Engineer: The target is transcription elongation factor Spt5 from Methanocaldococcus jannaschii.

Target sequence: MIFAVRTMVGQEKNIAGLMASRAEKEQLDVYSILASESLKGYVLVEAETKGDVEELIKGMPRVRGIVPGTIAIEEIEPLLTPKKIIENIEKGDVVEIIAGPFKGERAKVIRVDKHKEEVTLELENAAVPIPITLPVEGVKIVSKHKD

Starting binder: PPPFRPLLYNLMQIAKSDDPDVVESAIEGLYRYGRFFGLEEEVAALSFEEFRERYGKNPDIEVYVPNPAFLN

Computed backbone of the complex, before any changes:
């Protein structure tokens, strides 16, 4: 069974480590513990019973409680695909380059390769209209395309 | 002892691994066992290539397994 444990935001990974240490030391029926920055304010705990999770968190600082009910695996499926900025980057968008030799330049997106997670750009202020291909992590959206 | 491998561990492997055999094994483990929790069968039937087309990687996921015996 999977339970969500509410935590102080920013403490998820620290608390998951403390949980793992306690579960090992006290030999609790806790099978796994998940933390992610995509899941702010929560730690997921896979355990035999809710009672095992209650014992796990007893007296633990920065833990706020157990969310009522269990978590179905499909409710955590979005963790497999964090919403990447590439899902928001479309042909025609204006982006700013944030890494590499073109840092600080603005460009128009002329192609998006979602498989390779790359964008092909045309620099707005370049005297030569040479397309460049960069990783999506190397750009940020400045203006969305119209229509 | 319940799942062969913890579901959250399989989720982590799916989210982080570049090894098709590891990912396919984790998908099978996650979705075969996860059917008791209402998991969709169509996701469990995806090939590695189809899965990566639909789902990206999430390298930020951390999973702790307090007892290594749960991994085999």
């Amino acid at each position: 069974m999977i339970f969500a444990v509410r935590t102080m935001v920013g403490q998820e990974k620290n608390i998951a480590g403390l949980m793992a240490s306690r579960a090992e030391k006290e030999q609790l029926d806790v099978y796994s513990i998940l933390a992610s920055e995509s899941l702010k304010g929560y730690v997921l705990v896979e355990a035999e019973t809710k009672g095992d999770v209650e014992e796990l968190i007893k007296g633990m600082p920065r833990v706020r409680g157990i969310v009522p009910g269990t978590i179905a695996i499909e409710e955590i499926e979005p963790l497999l695909t964090p919403k990447k900025i590439i899902e928001n980057i479309e042909k025609g968008d204006v982006v700013e380059i944030i890494a590499g030799p073109f840092k600080g330049e603005r460009a128009k997106v002329i192609r998006v390769d979602k498989h390779k997670e790359e964008v092909t750009l045309e620099l707005e202020n370049a005297a030569v209209p040479i397309p460049i291909t960069l990783p999506v992590e190397g750009v940020k959206i400045v203006s969305k395309h119209k229509d | 002892p319940p799942p062969f491998r913890p579901l959250l561990y399989n989720l982590m492997q799916i989210a982080k691994s570049d090894d098709p055999d590891v990912v396919e094994s984790a998908i099978e483990g996650l979705y075969r066992y996860g059917r008791f929790f209402g998991l969709e069968e169509e996701v469990a039937a995806l090939s590695f290539e189809e899965f990566r087309e639909r789902y990206g990687k999430n390298p930020d996921i951390e999973v702790y397994v307090p007892n290594p015996a749960f991994l085999n």

Analyst: All structures and binding effects here are predicted, not measured.

Engineer: With the starting binder as the reference, what does P2R/F37N do?

Analyst: It is computed to be neutral, so the reference stays. In the binder's opening loop, R2 keeps proline's contact with target Y31, adds a hydrogen bond to it and forms a salt bridge with target E48. Position 37, in helix 2, only grazes the target either way. The added polar contacts bring no evident benefit.

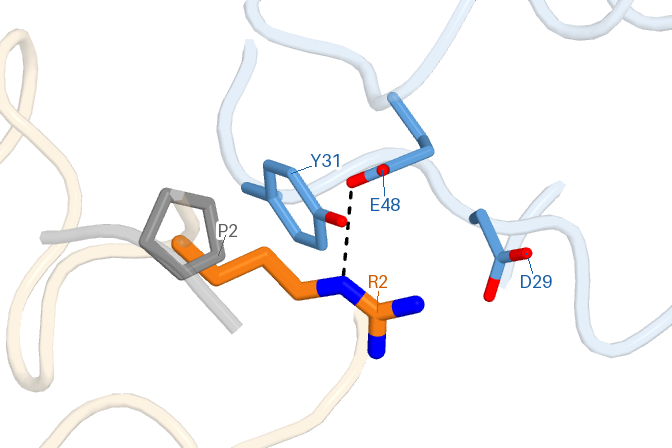
P2R near target D29, Y31 and E48, with the old side chain gray, the new one orange and target residues blue. Throughout, dashed lines are the polar contacts of just the one model drawn; the text counts only contacts that most of the models share.

Engineer: What about V63L, in the binder's strand?

Analyst: This change is computed to be probably unfavorable and is dropped. Valine rests against target L34, while leucine also reaches target S32. Binder L8 loses its own contact with S32, so the longer side chain may merely displace a neighbor.

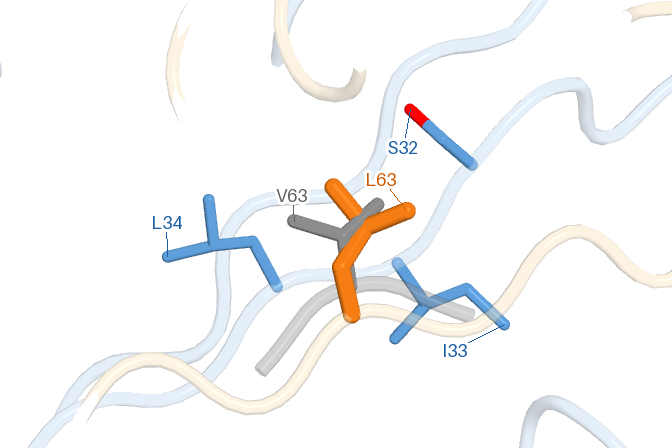
V63L beside target S32, I33 and L34.

Engineer: And G34A/V63L/V65F?

Analyst: The prediction is about level with the reference, which stays. L63 still lies on target L34, F65 rests on target S32 where valine hardly reached, and binder position 34 makes no lasting contact. The binder shifts, and the other changes may offset any cost of leucine.

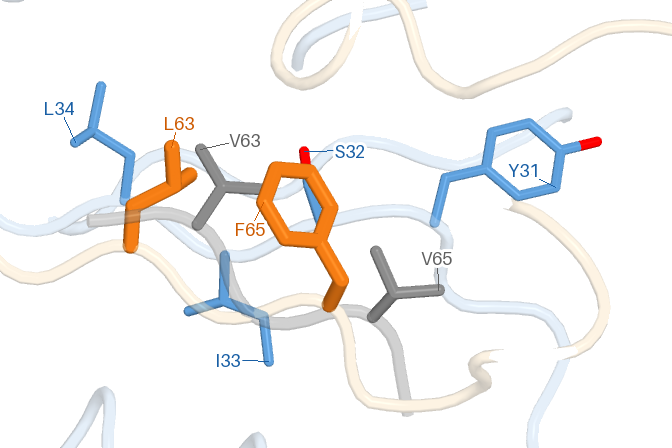
V63L and V65F with target Y31, S32, I33 and L34.

Engineer: How does D60Y fare, in the loop before the strand?

Analyst: It makes little computed difference and is not kept. Aspartate hydrogen-bonds to target S36 and the backbone of E37, but sits near E37's negative charge. Tyrosine gives up those bonds and lies against target E37, A99, E137 and G138. Lost bonding may balance the new packing and relieved repulsion.

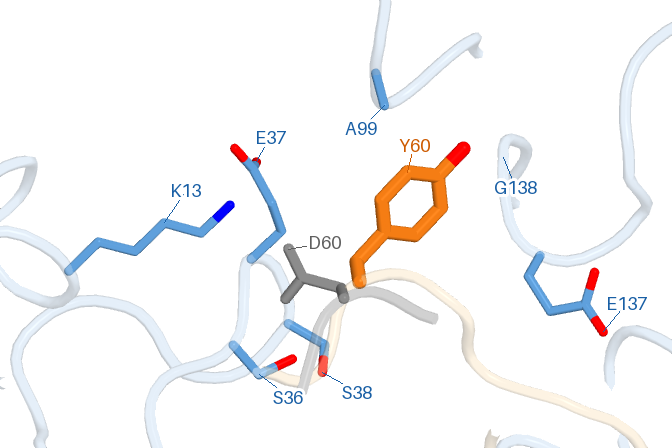
D60Y among target K13, S36, E37, S38, A99, E137 and G138.

Engineer: What happens with E50S, in helix 4?

Analyst: This mutant is computed to be favorable and becomes the reference. Neither side chain steadily touches the target, so direct contacts do not explain it. The binder settles differently: its L7 meets target I73, its L8 meets target I76, and its Y33 hydrogen-bonds to target E46, while some other contacts lapse.

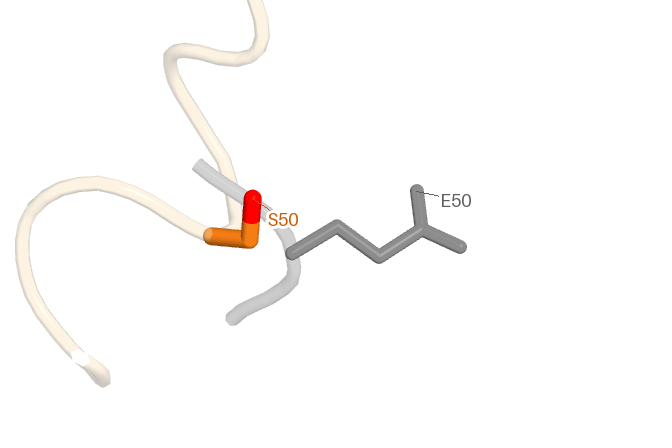
E50S, with no target residue close enough to be drawn.

Engineer: With S50 in place, what does R54K/F70Y give?

Analyst: It is computed to be neutral, and neither change is kept. In helix 4, K54 just brushes target I98 and E137, where arginine had no stable partner. Either ring at loop position 70 lies on target Y31, so the hydroxyl appears to add little.

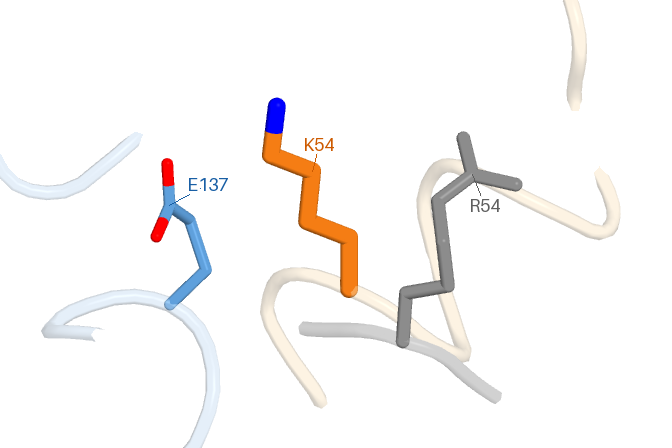
R54K near target E137.

Engineer: And P6L/E42M/E62Y?

Analyst: That combination is computed to be unfavorable and is set aside. L6 loses proline's contacts with target Y31 and S32, while M42 in helix 3 settles on target I73 and E77. Y62 keeps the backbone pairing with target A35 but trades a salt bridge to target K13 for a hydrogen bond to target E37. Either loss could matter, and the binder also shifts.

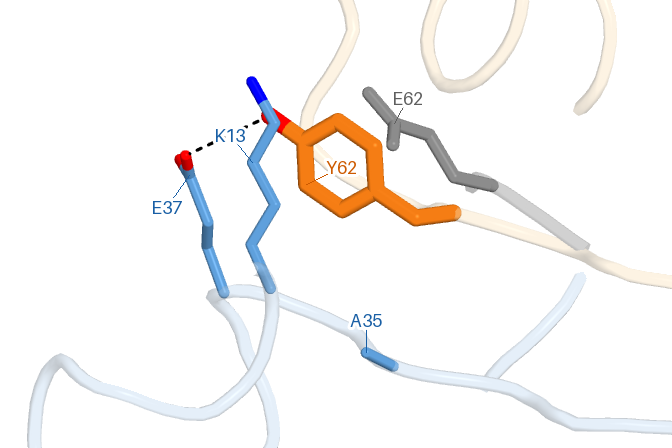
E62Y with target K13, A35 and E37.

Engineer: What about V63I/V65F?

Analyst: The pair is computed to be strongly unfavorable, so the reference holds. I63 still touches target L34 and F65 gains target S32, but binder F4, P6 and L8 lose contacts with target Y31, S32 and L44, respectively. Added bulk may disturb the binder's opening segment, although F65 also appears in an earlier neutral mutant and cannot be blamed alone.

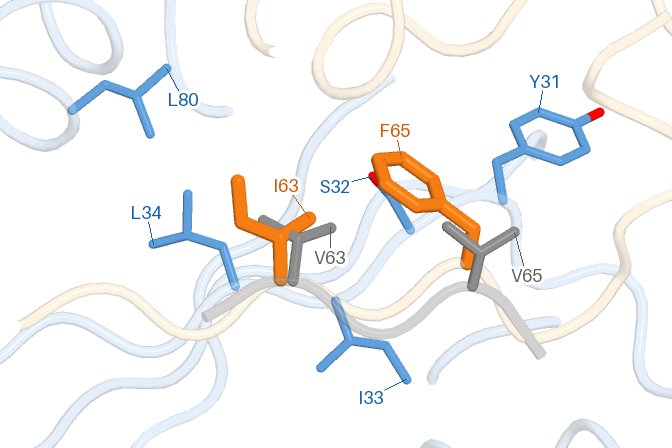
V63I and V65F with target Y31, S32, I33, L34 and L80.

Engineer: How does F4Y/S47E/I61H compare?

Analyst: It is computed to be unfavorable by a large margin and is dropped. In the strand, I61 lies against target L34 and L80; histidine leaves L34 and hydrogen-bonds to target S36. Y4 only skims target Y31, where phenylalanine made firm contact, and position 47 has no steady partner. Lost hydrophobic packing at 61 or 4 is a plausible cause.

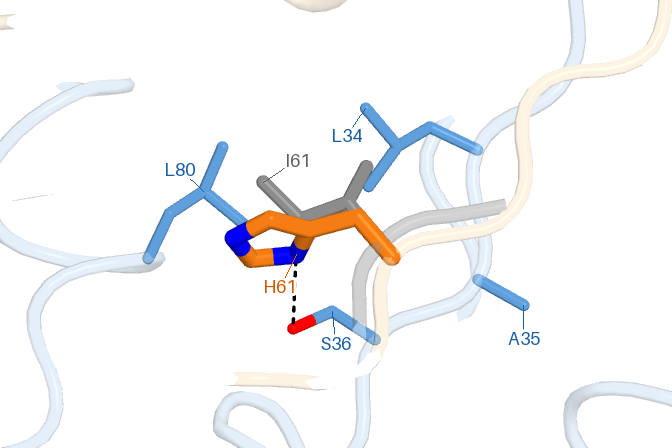
I61H among target L34, A35, S36 and L80.

Engineer: And F4H/P6N/L8I?

Analyst: The computed effect is strongly unfavorable, leaving the reference in place. In helix 1, L8 reaches target I2, L34, L44, E46 and I76. Isoleucine gains target S32 but stops packing against the last three, perhaps because it branches nearer the backbone. H4 and N6 both lose target Y31, though N6 gains a backbone hydrogen bond to target E46. No single change is isolated.

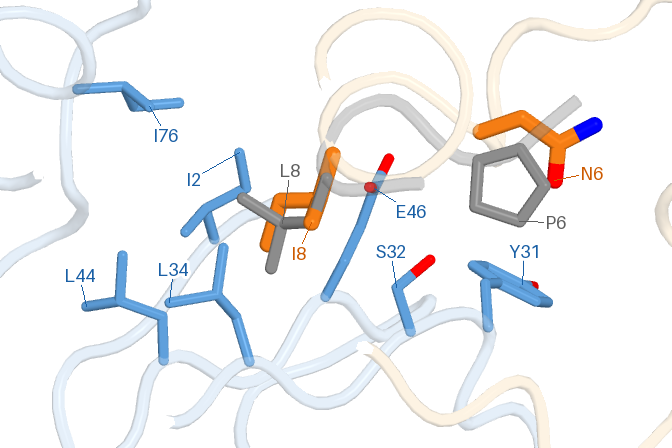
L8I and P6N with target I2, Y31, S32, L34, L44, E46 and I76.

Engineer: What does R54K/Y55I do in helix 4?

Analyst: It is computed to be favorable, and both changes join S50 in the reference. K54 forms a salt bridge with target E77 and touches target T81. Y55 lay on target T81 and I85, whereas I55 contacts target E77, L80 and T81. Binder S50 now hydrogen-bonds to E77 too. Since K54 was part of a neutral mutant earlier, the smaller residue at 55 may be what lets this helix engage E77.

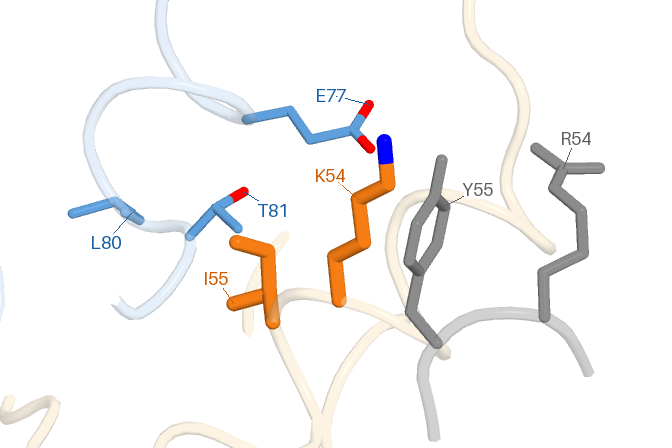
Y55I and R54K with target E77, L80 and T81.

Engineer: What about F70L?

Analyst: It is computed to be neutral, so F70 stays. Leucine lies on target Y31 as phenylalanine does, suggesting that this contact does not require an aromatic ring.

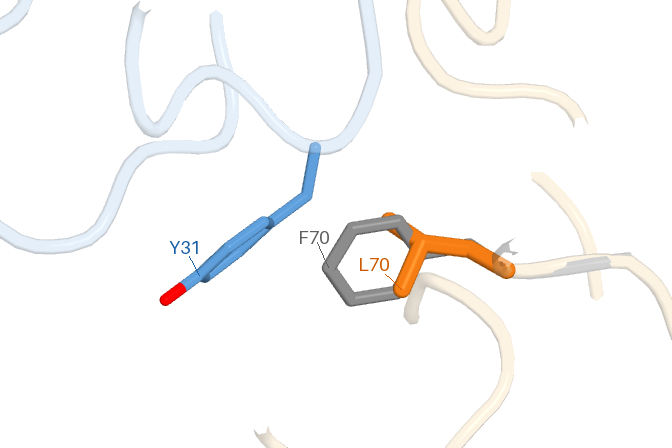
F70L beside target Y31.

Engineer: And F4M/F51H/V65L?

Analyst: This mutant is computed to be strongly unfavorable and is discarded. M4 loses target Y31. In helix 4, F51 covers target I76 and E77, but the more polar histidine keeps only E77, and binder S50 loses its hydrogen bond there. L65 gains target S32. The loss of either phenylalanine's packing could account for the result.

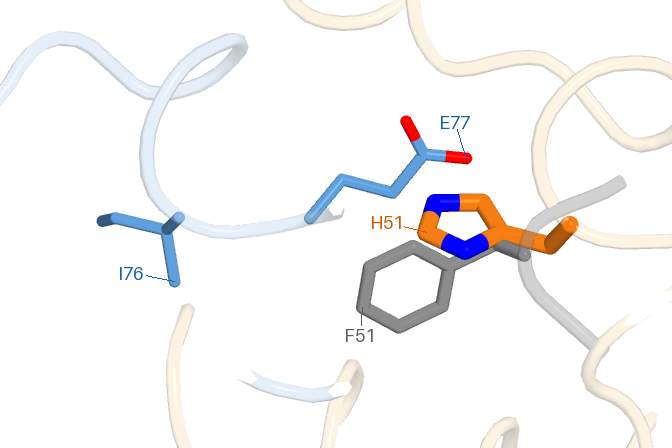
F51H with target I76 and E77.

Engineer: How does E62N/V63N come out?

Analyst: Strongly unfavorable in the prediction, so the reference stands. The backbone pairing with target A35 moves from binder position 62 to 63, suggesting that the strand slips. N62 hydrogen-bonds to target S36, but the salt bridge to target K13 and valine's hydrophobic contact with target L34 both disappear.

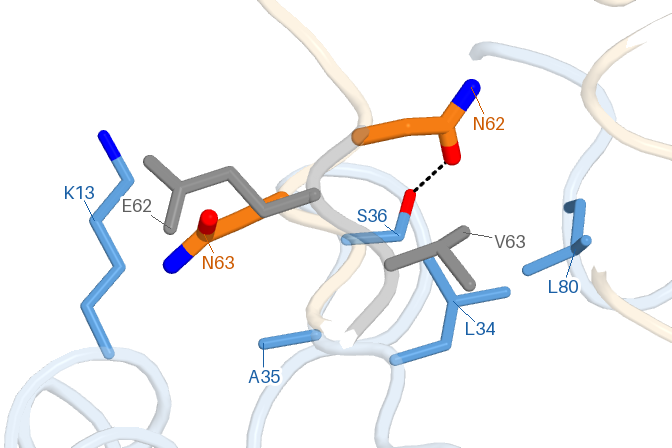
E62N and V63N with target K13, L34, A35, S36 and L80.

Engineer: What does L46M/Y64F give?

Analyst: Predicted binding is essentially unchanged, and the pair is not kept. Loop residue M46 touches target I73 as leucine does. F64 retains packing with target A16, G17 and A20 and the backbone bond to target I33, though it no longer packs against I33. The ring seems to matter more than its hydroxyl.

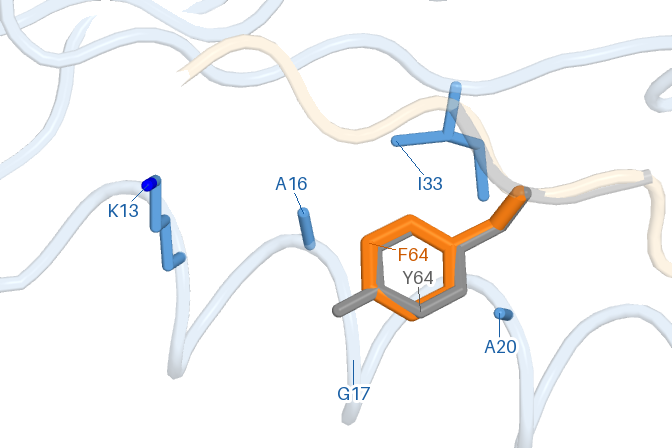
Y64F with target K13, A16, G17, A20 and I33.

Engineer: And E62D/V65F?

Analyst: It is computed to be unfavorable and is dropped. D62 preserves the salt bridge to target K13 and the pairing with target A35, so its contacts do not explain the result. F65 again meets target S32, while binder P6 loses S32 and binder F4 loses target Y31. Crowding is possible, but the shorter aspartate may contribute.

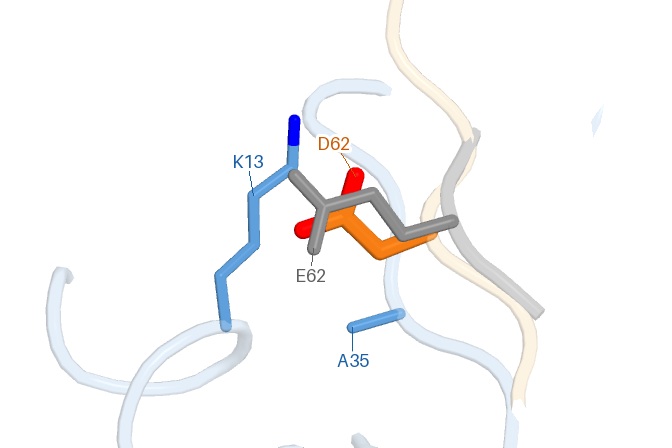
E62D with target K13 and A35.

Engineer: What about L46I/I55V/F70Y?

Analyst: Together they are computed to be favorable, giving a new reference. I46 keeps target I73, Y70 keeps target Y31, and V55 holds target E77 and L80 while releasing T81. New backbone hydrogen bonds link binder F51 to target E77 and binder D60 to target S36. Valine may let helix 4 sit closer, but no change can be credited alone.

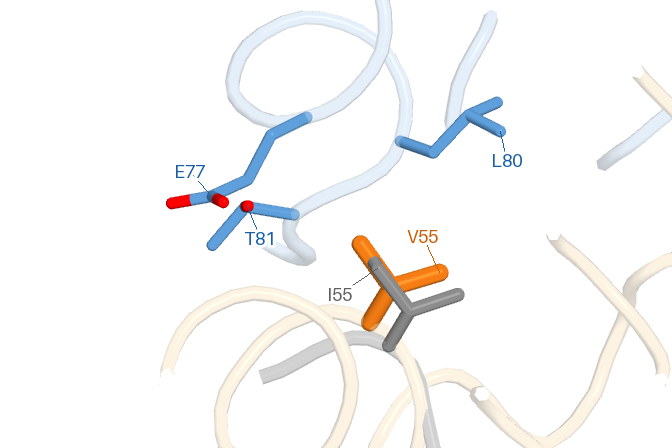
I55V with target E77, L80 and T81.

Engineer: Which design is best overall?

Analyst: That last mutant, which carries L46I/E50S/R54K/Y55V/F70Y relative to the start. Its binding is computed to be far more favorable than the starting binder's, with a confidently predicted interface.

Final sequence: PPPFRPLLYNLMQIAKSDDPDVVESAIEGLYRYGRFFGLEEEVAAISFESFREKVGKNPDIEVYVPNPAYLN

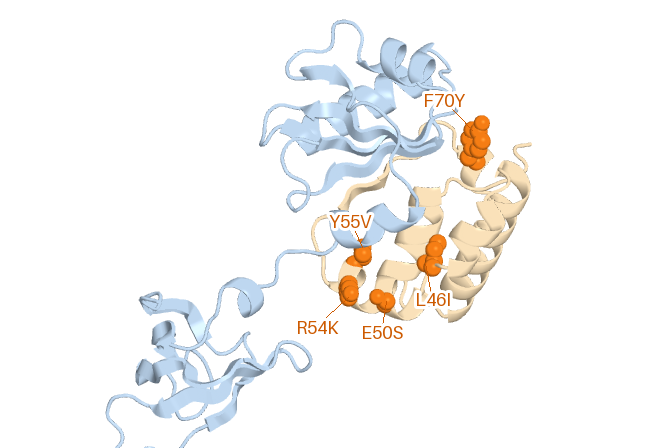
The whole final complex, with the target pale blue, the binder pale orange and side chains that differ from the start as orange spheres.

Engineer: What does this target want from a binder?

Analyst: The predictions favor a strand that pairs with the backbone of target I33 and A35. Along it, binder I61 and V63 supply compact hydrophobic groups for target L34, E62 offers a negative charge to target K13, and a ring at 64 covers target A16, G17 and A20. In the opening segment, they favor F4 and P6 against target Y31, with leucines at 7 and 8 covering target I2 and bonding through their backbones to target E46.

In helix 4, the favored pattern is S50 and K54 as polar partners for target E77, F51 on target I76, and a small branched residue at 55 on target L80. Binder positions 46 and 70 tolerate several largely hydrophobic side chains.

The predictions argue against polar replacements at binder positions 51, 61 and 63, added bulk at 63 and 65, and replacing F4, P6, L8 or E62. Most of those warnings come from combined changes, so they apply more firmly to the combinations than to any one position.